Redesigning a minibinder against dihydroneopterin aldolase

The target was dihydroneopterin aldolase from Methanopyrus kandleri: MKYFKRLSDRERAIFEAGITLGAIYHQFCGTPVSPGTAEEVAKCIERAALLQPCVIDARVEVDVSSEDTDNYGGYTEVSGRNLRVTIVTRCGEWEAVGKLEFIEELNYPLMWVEEIRRVEQ

The starting design was a helical minibinder of 80 residues: SSSYRYAKLASQLQTILAFAPKMSNEEYVEAMMALVNAWAPNNEEVREEAREIAERLERGEGTAEEVVEEILELYRRRVQ

This is the structural model for those sequences.
């Protein structure tokens, strides 16, 4: 692709992992969830992530407790505090593993690349 | 607000609308219904009608774009 010819496959895998995490966070935060719907919402987010370039795997968890929902009629919302994401991108022989998770010591929903690896053909 | 909820649902449906080759019609219906269920938690009639609309894709009736438009119109009329 002419738009990515300045990147190695390794660099592109990293880029696609990062932009996918950001896209998921900003698109799905605010979605109403309950303990009974969290799994299907998480699966929907996984499917949306898999539509993105280079994404070959996505695991999403939305952690909703009854305490979070008691004050809102049984619902809360997807947020940086309850969303946990792992994505794998592959470009050529390179994979990147991207993560999104709330880090309590930072008080922040951190996004990072946890692993970059060359894979067998 | 009701216009906020409509705008968010519409944006999320557009996010999953694309690239049918990467998703079967059944998978697409599941994703659409997960979003409708999330944004219409207390309206069983809307969820039932939306499911009937979405399931037309599994029967090969209409396009995903047409189905999303119908679901959004239903949501706008009934849920607010």
């Amino acid at each position: 692709m002419k738009y990515f010819k300045r990147l190695s496959d390794r660099e592109r895998a990293i880029f696609e992992a990062g932009i996918t995490l950001g896209a998921i966070y900003h698109q799905f935060c605010g979605t109403p969830v309950s303990p009974g719907t969290a799994e299907e919402v998480a699966k929907c987010i996984e499917r949306a992530a898999l539509l993105q370039p280079c994404v070959i795997d996505a695991r999403v968890e939305v952690d909703v407790s009854s305490e979070d929902t008691d004050n809102y009629g049984g619902y809360t919302e997807v947020s940086g505090r309850n969303l946990r994401v792992t994505i794998v991108t592959r470009c050529g022989e390179w994979e990147a593993v991207g993560k999104l998770e709330f880090i309590e010591e930072l008080n922040y929903p951190l996004m990072w690349v946890e692993e970059i690896r060359r894979v067998e053909q | 607000s009701s216009s906020y909820r409509y705008a968010k649902l519409a944006s999320q449906l557009q996010t999953i609308l694309a690239f049918a080759p990467k998703m079967s019609n059944e998978e697409y219906v599941e994703a659409m219904m997960a979003l409708v269920n999330a944004w219409a938690p207390n309206n069983e009639e809307v969820r039932e009608e939306a499911r009937e609309i979405a399931e037309r894709l599994e029967r090969g009736e209409g396009t995903a774009e047409e189905v999303v438009e119908e679901i959004l119109e239903l949501y706008r009329r009934r849920v607010q």

The target's site had a helical part, including Q27, F28, E40, C44, R47, A48 and L51, and a strand-and-loop part, including G30, T31, P32, S34, Y75 and E77. The binder met it with its first two helices and adjoining loops. All structures and binding outcomes here were predicted by computer rather than measured. Each step was compared with the baseline, the best design up to that point.

Step 1 made the replacement A31→M in the binder's second helix, and the design ranked higher. Alanine had only grazed the target's C44 and R47, whereas methionine lay against both and reached A48. Its longer, flexible, nonpolar side chain probably filled unused space. Although the binder's K22 and M23 lost some contact, this became the baseline.

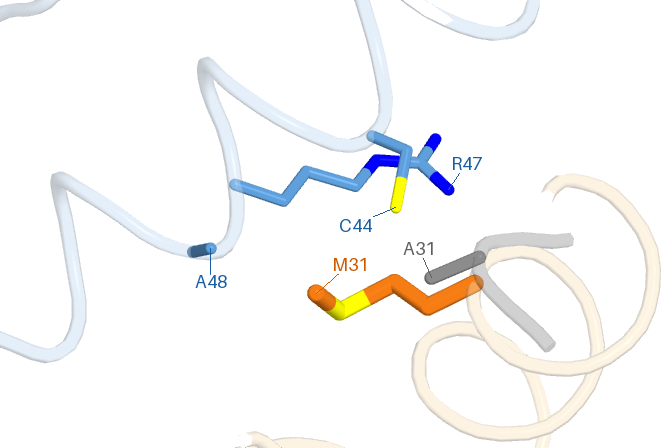
A31→M beside target C44, R47 and A48, with the old side chain gray, the new one orange and target residues blue. Dashes in these pictures mark polar contacts in a single prediction; only those that persist from model to model count as bonds in the text.

Step 2 combined Q12→L, M31→A and E66→D, and ranked far lower. The binder could not be placed reliably, leaving no new contacts to interpret. In the baseline, its first-helix Q12 had hydrogen-bonded to target Q27 and T31, while its E66 lay off the interface. Giving up the methionine plausibly hurt, but could hardly explain everything, since the starting design also had alanine there.

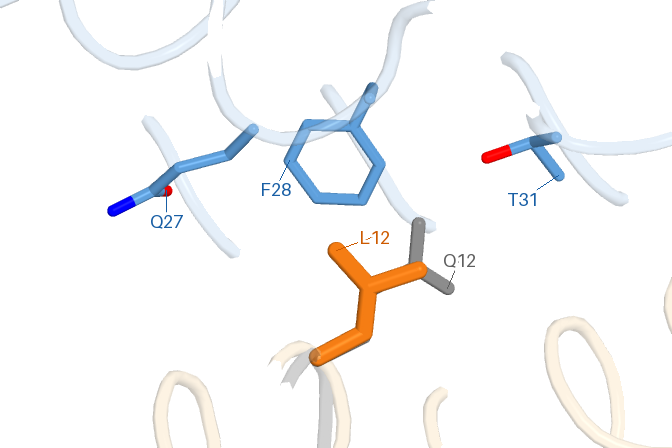
Q12→L with target Q27, F28 and T31.

Step 3 tried K22→M, E30→T and W39→K, which ranked far worse and gave no dependable binding position. On the binder's second helix, E30 had formed a salt bridge with target R47, and W39 had covered target G30, T31 and P32. Losing either the charge pair or the aromatic ring could have mattered.

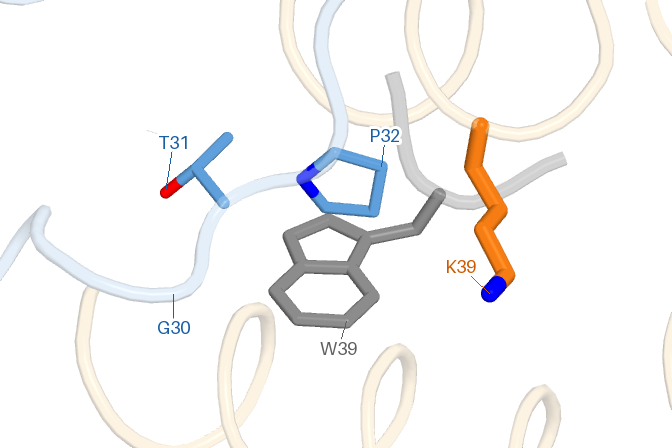
W39→K with target G30, T31 and P32.

In step 4, M23→E, A38→Y and W39→V ranked far lower, again with an uncertain placement. The replacements put a charge where the binder's loop methionine had met target L51, added bulk near target T31, P32 and V41, and removed the neighboring tryptophan ring. Their effects could not be separated, and the step 1 design remained the baseline.

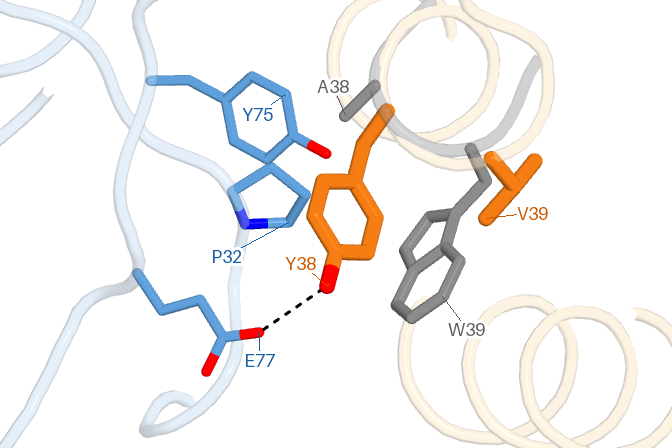
A38→Y and W39→V near target P32, Y75 and E77, with the old binder overlaid on the new pose.

Step 5 paired W39→F with P41→E and ranked better. Phenylalanine kept the contact with target T31 and P32 using a smaller ring. In the following loop, proline had made no lasting contact, but glutamate rested against target P32 and Y75, with a backbone hydrogen bond to the latter. The binder's R5 also gained a salt bridge to target E77. A closer fit at this end seemed the likely benefit, and both replacements were kept.

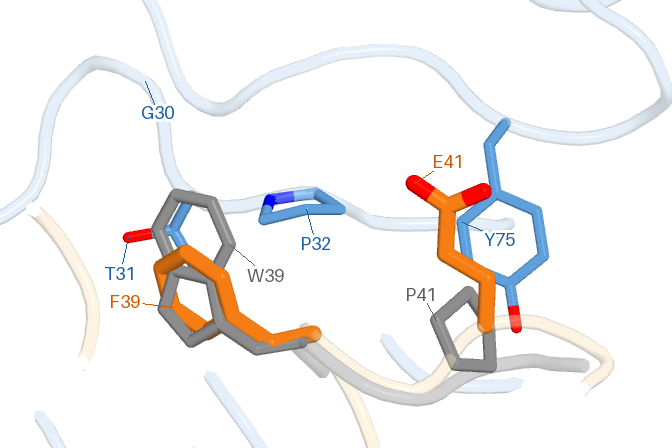
W39→F and P41→E with target G30, T31, P32 and Y75.

Step 6, E41→V alone, ranked lower. Valine still touched target Y75 but lost the hydrogen bond and the contact with P32. A short, branched side chain apparently suited this loop less well, so glutamate stayed.

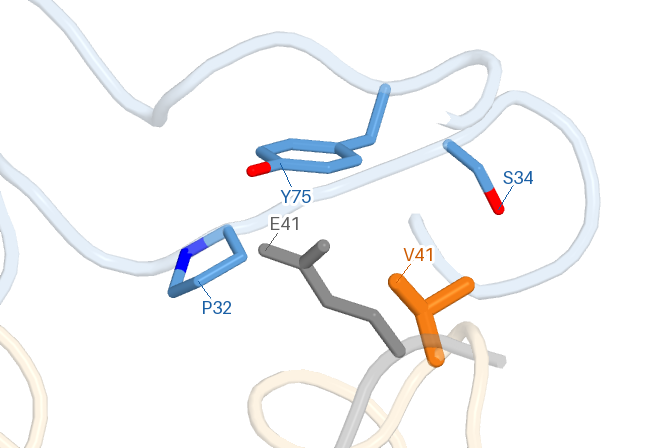
E41→V with target P32, S34 and Y75.

With F39→Y, step 7 ranked about level with the baseline. Tyrosine sat against target T31 and P32 as phenylalanine had, suggesting that the ring did the work and the hydroxyl added little. Phenylalanine was retained.

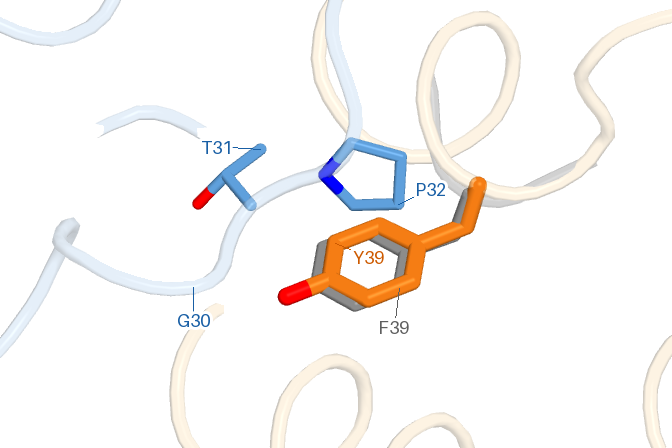
F39→Y with target G30, T31 and P32.

Step 8 introduced R5→Y, E27→T and N42→R, and the ranking hardly moved. On the binder's first helix, tyrosine exchanged the salt bridge to target E77 for a hydrogen bond and close contact. The new loop arginine bonded to the backbone of target G73, while binder position 27 stayed peripheral. Hydrogen bonds lost by the binder's K8 and S11 may have offset the gains. None of these replacements was carried forward.

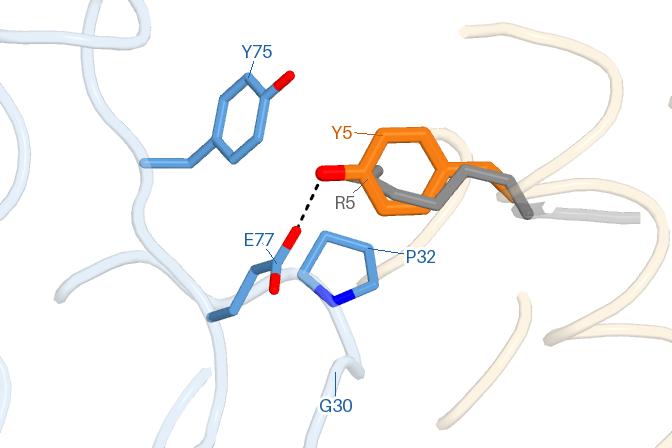
R5→Y with target G30, P32, Y75 and E77.

Step 9, comprising Q12→L, F19→A and E41→P, ranked worse and was set aside. Leucine stayed against target Q27, F28 and T31 without glutamine's hydrogen bonds. Alanine scarcely reached target L51, which the first-helix phenylalanine had covered. Proline, which has no backbone amide hydrogen, lost the bond to target Y75. That echoed step 6, though any of the three could have contributed.

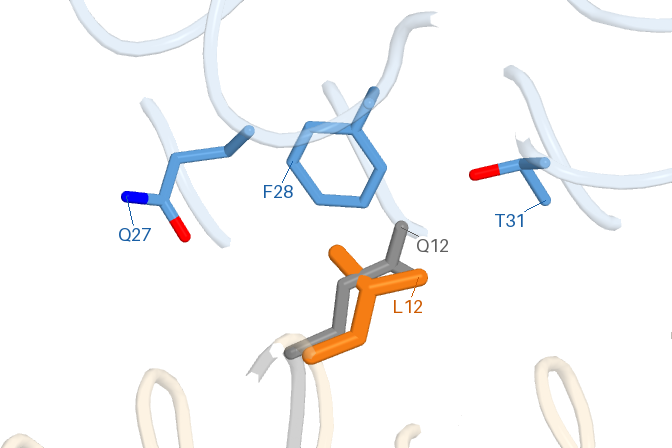
Q12→L with target Q27, F28 and T31.

Step 10 made R5→W, F19→N and F39→L, and the design ranked far lower. No trustworthy complex emerged. The old residues had engaged both ends of the target's site, from E77 and P32 to L51. As in steps 3 and 4, binder position 39 had lost its aromatic ring, a suggestive pattern but one always mixed with other changes.

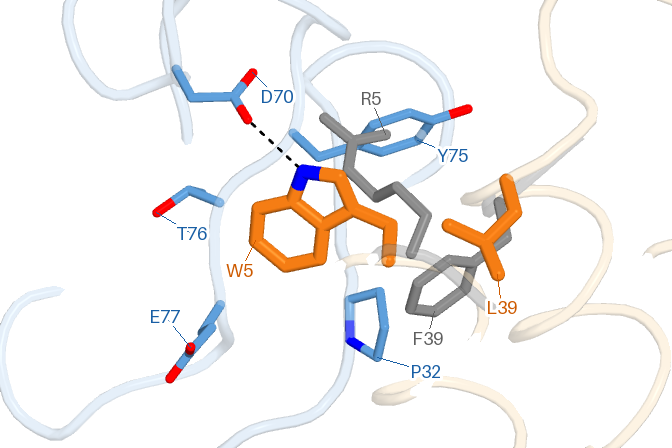
R5→W and F39→L near target P32, D70, Y75, T76 and E77, with the old binder overlaid on the new pose.

In step 11, M31→A, F39→Y and N42→D ranked lower. Tyrosine preserved the contact with target T31 and P32, and binder position 42 remained marginal. Alanine, however, gave up the close fit against target C44, R47 and A48. Given steps 1 and 7, the missing methionine was the likeliest cause. The step 5 design remained the baseline.

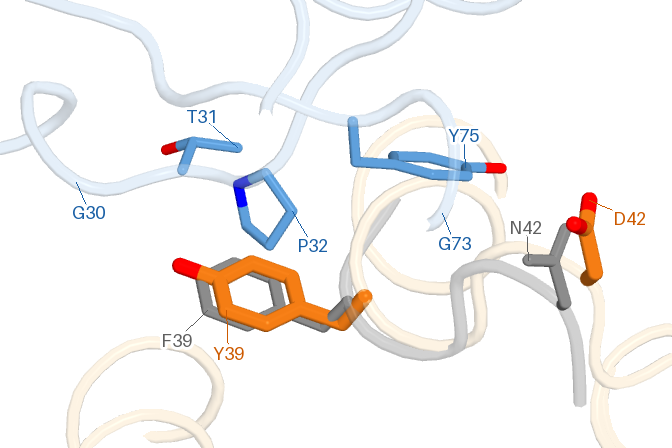
F39→Y and N42→D with target G30, T31, P32, G73 and Y75.

Step 12 brought together Q12→L, M32→V and N43→S, and ranked slightly higher. Leucine lay against target F28 and T31, while the other two positions had no consistent contact before or after. Elsewhere, binder F19 reached target A48, and binder N37 regained a hydrogen bond to target E40. Glutamine's hydrogen bonds thus appeared dispensable, although the small gain could not be assigned to leucine. All three replacements entered the baseline.

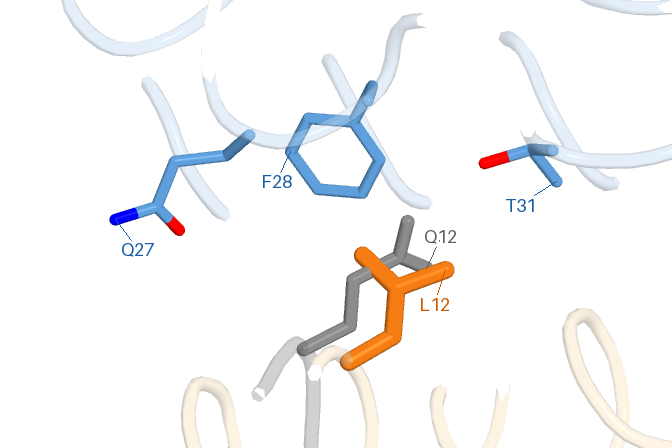
Q12→L with target Q27, F28 and T31.

Step 13 tried Y4→Q, F19→V and L35→M, and ranked about the same. Where the second-helix leucine had met only target C44, methionine also reached F28, T31 and V41. Valine kept target L51 but lost A48, and binder position 4 gave up a faint contact. Gains and losses may have canceled, and the baseline stood.

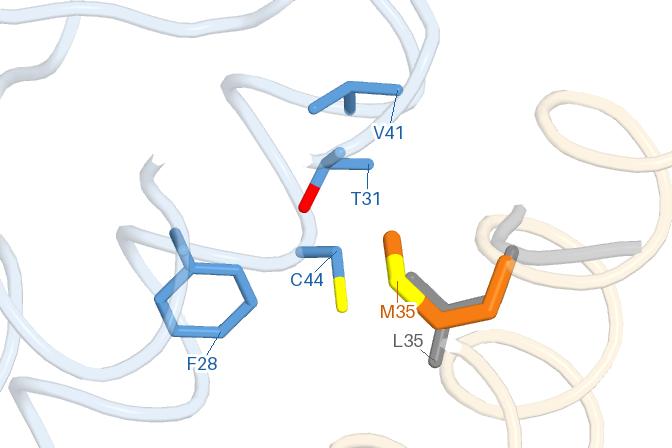
L35→M with target F28, T31, V41 and C44.

The single replacement of step 14, E30→D, ranked worse. Aspartate, one carbon shorter, kept both the salt bridge and the close contact with target R47. Binder F19 slipped off target A48, but the contacts did not clearly explain the drop. Glutamate was retained.

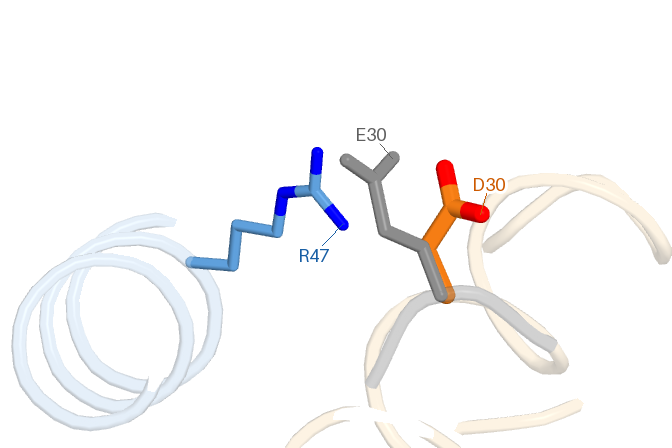
E30→D with target R47.

Step 15 paired F19→A with E41→I, ranked lower and was dropped. In this baseline, the glutamate had hydrogen-bonded to target S34 and rested against T37 and Y75, all of which isoleucine merely brushed. Alanine kept target L51 but lost A48. The result fitted a preference for glutamate in the loop, though the smaller residue at binder position 19 may have shared the cost.

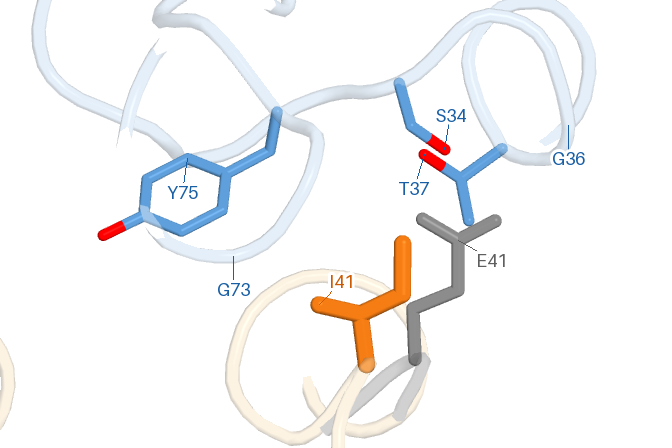
E41→I with target S34, G36, T37, G73 and Y75.

Step 16 made R5→Y, F19→Q and R76→G, and ranked higher. The arginine at binder position 5 had by now lost its salt bridge and met only target P32. Tyrosine spread across P32, Y75 and E77 and hydrogen-bonded to E77, so it may have offered more here than in step 8, where it displaced a salt bridge. Glutamine kept contact with target L51, and binder position 76 lay off the interface. All three were kept, with their separate shares unknown.

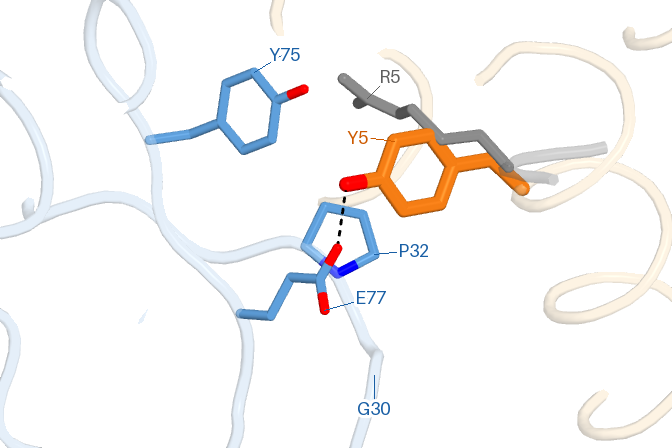
R5→Y with target G30, P32, Y75 and E77.

The step 16 design was the best overall and ranked far higher than the start. It carried R5→Y, Q12→L, F19→Q, A31→M, M32→V, W39→F, P41→E, N43→S and R76→G.

Its sequence was: SSSYYYAKLASLLQTILAQAPKMSNEEYVEMVMALVNAFAENSEEVREEAREIAERLERGEGTAEEVVEEILELYGRRVQ

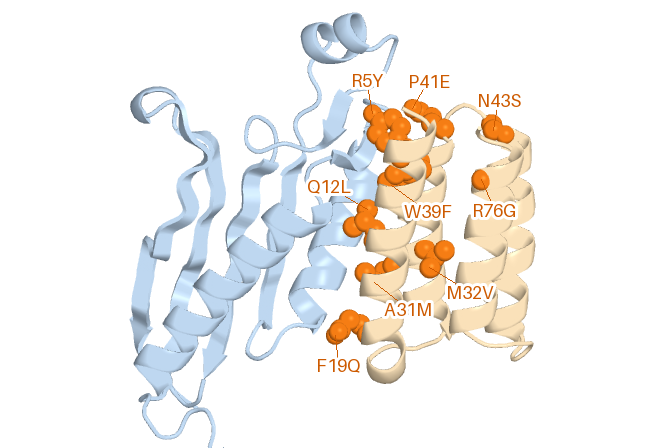
The final complex, with the target pale blue, the binder pale orange and side chains that differ from the start as orange spheres.

Against the helical part of this target, the predictions favored a long nonpolar side chain, methionine, at binder position 31, lying on target C44, R47 and A48. Next to it, they preferred glutamate to aspartate at position 30, opposite target R47. Binder position 12 accepted glutamine or leucine near target F28, and position 19 did not need a ring to meet target L51. The binder's K8 and N37 supplied hydrogen bonds but were never varied.

Against the strands and loops, the predictions favored an aromatic ring at binder position 39 over target T31 and P32, and glutamate at position 41 near target S34 and Y75. With less certainty, they also favored tyrosine at binder position 5 beside target E77. They argued against alanine at 31, branched nonpolar residues at 41 and, on the evidence of combined replacements only, nonaromatic residues at 39.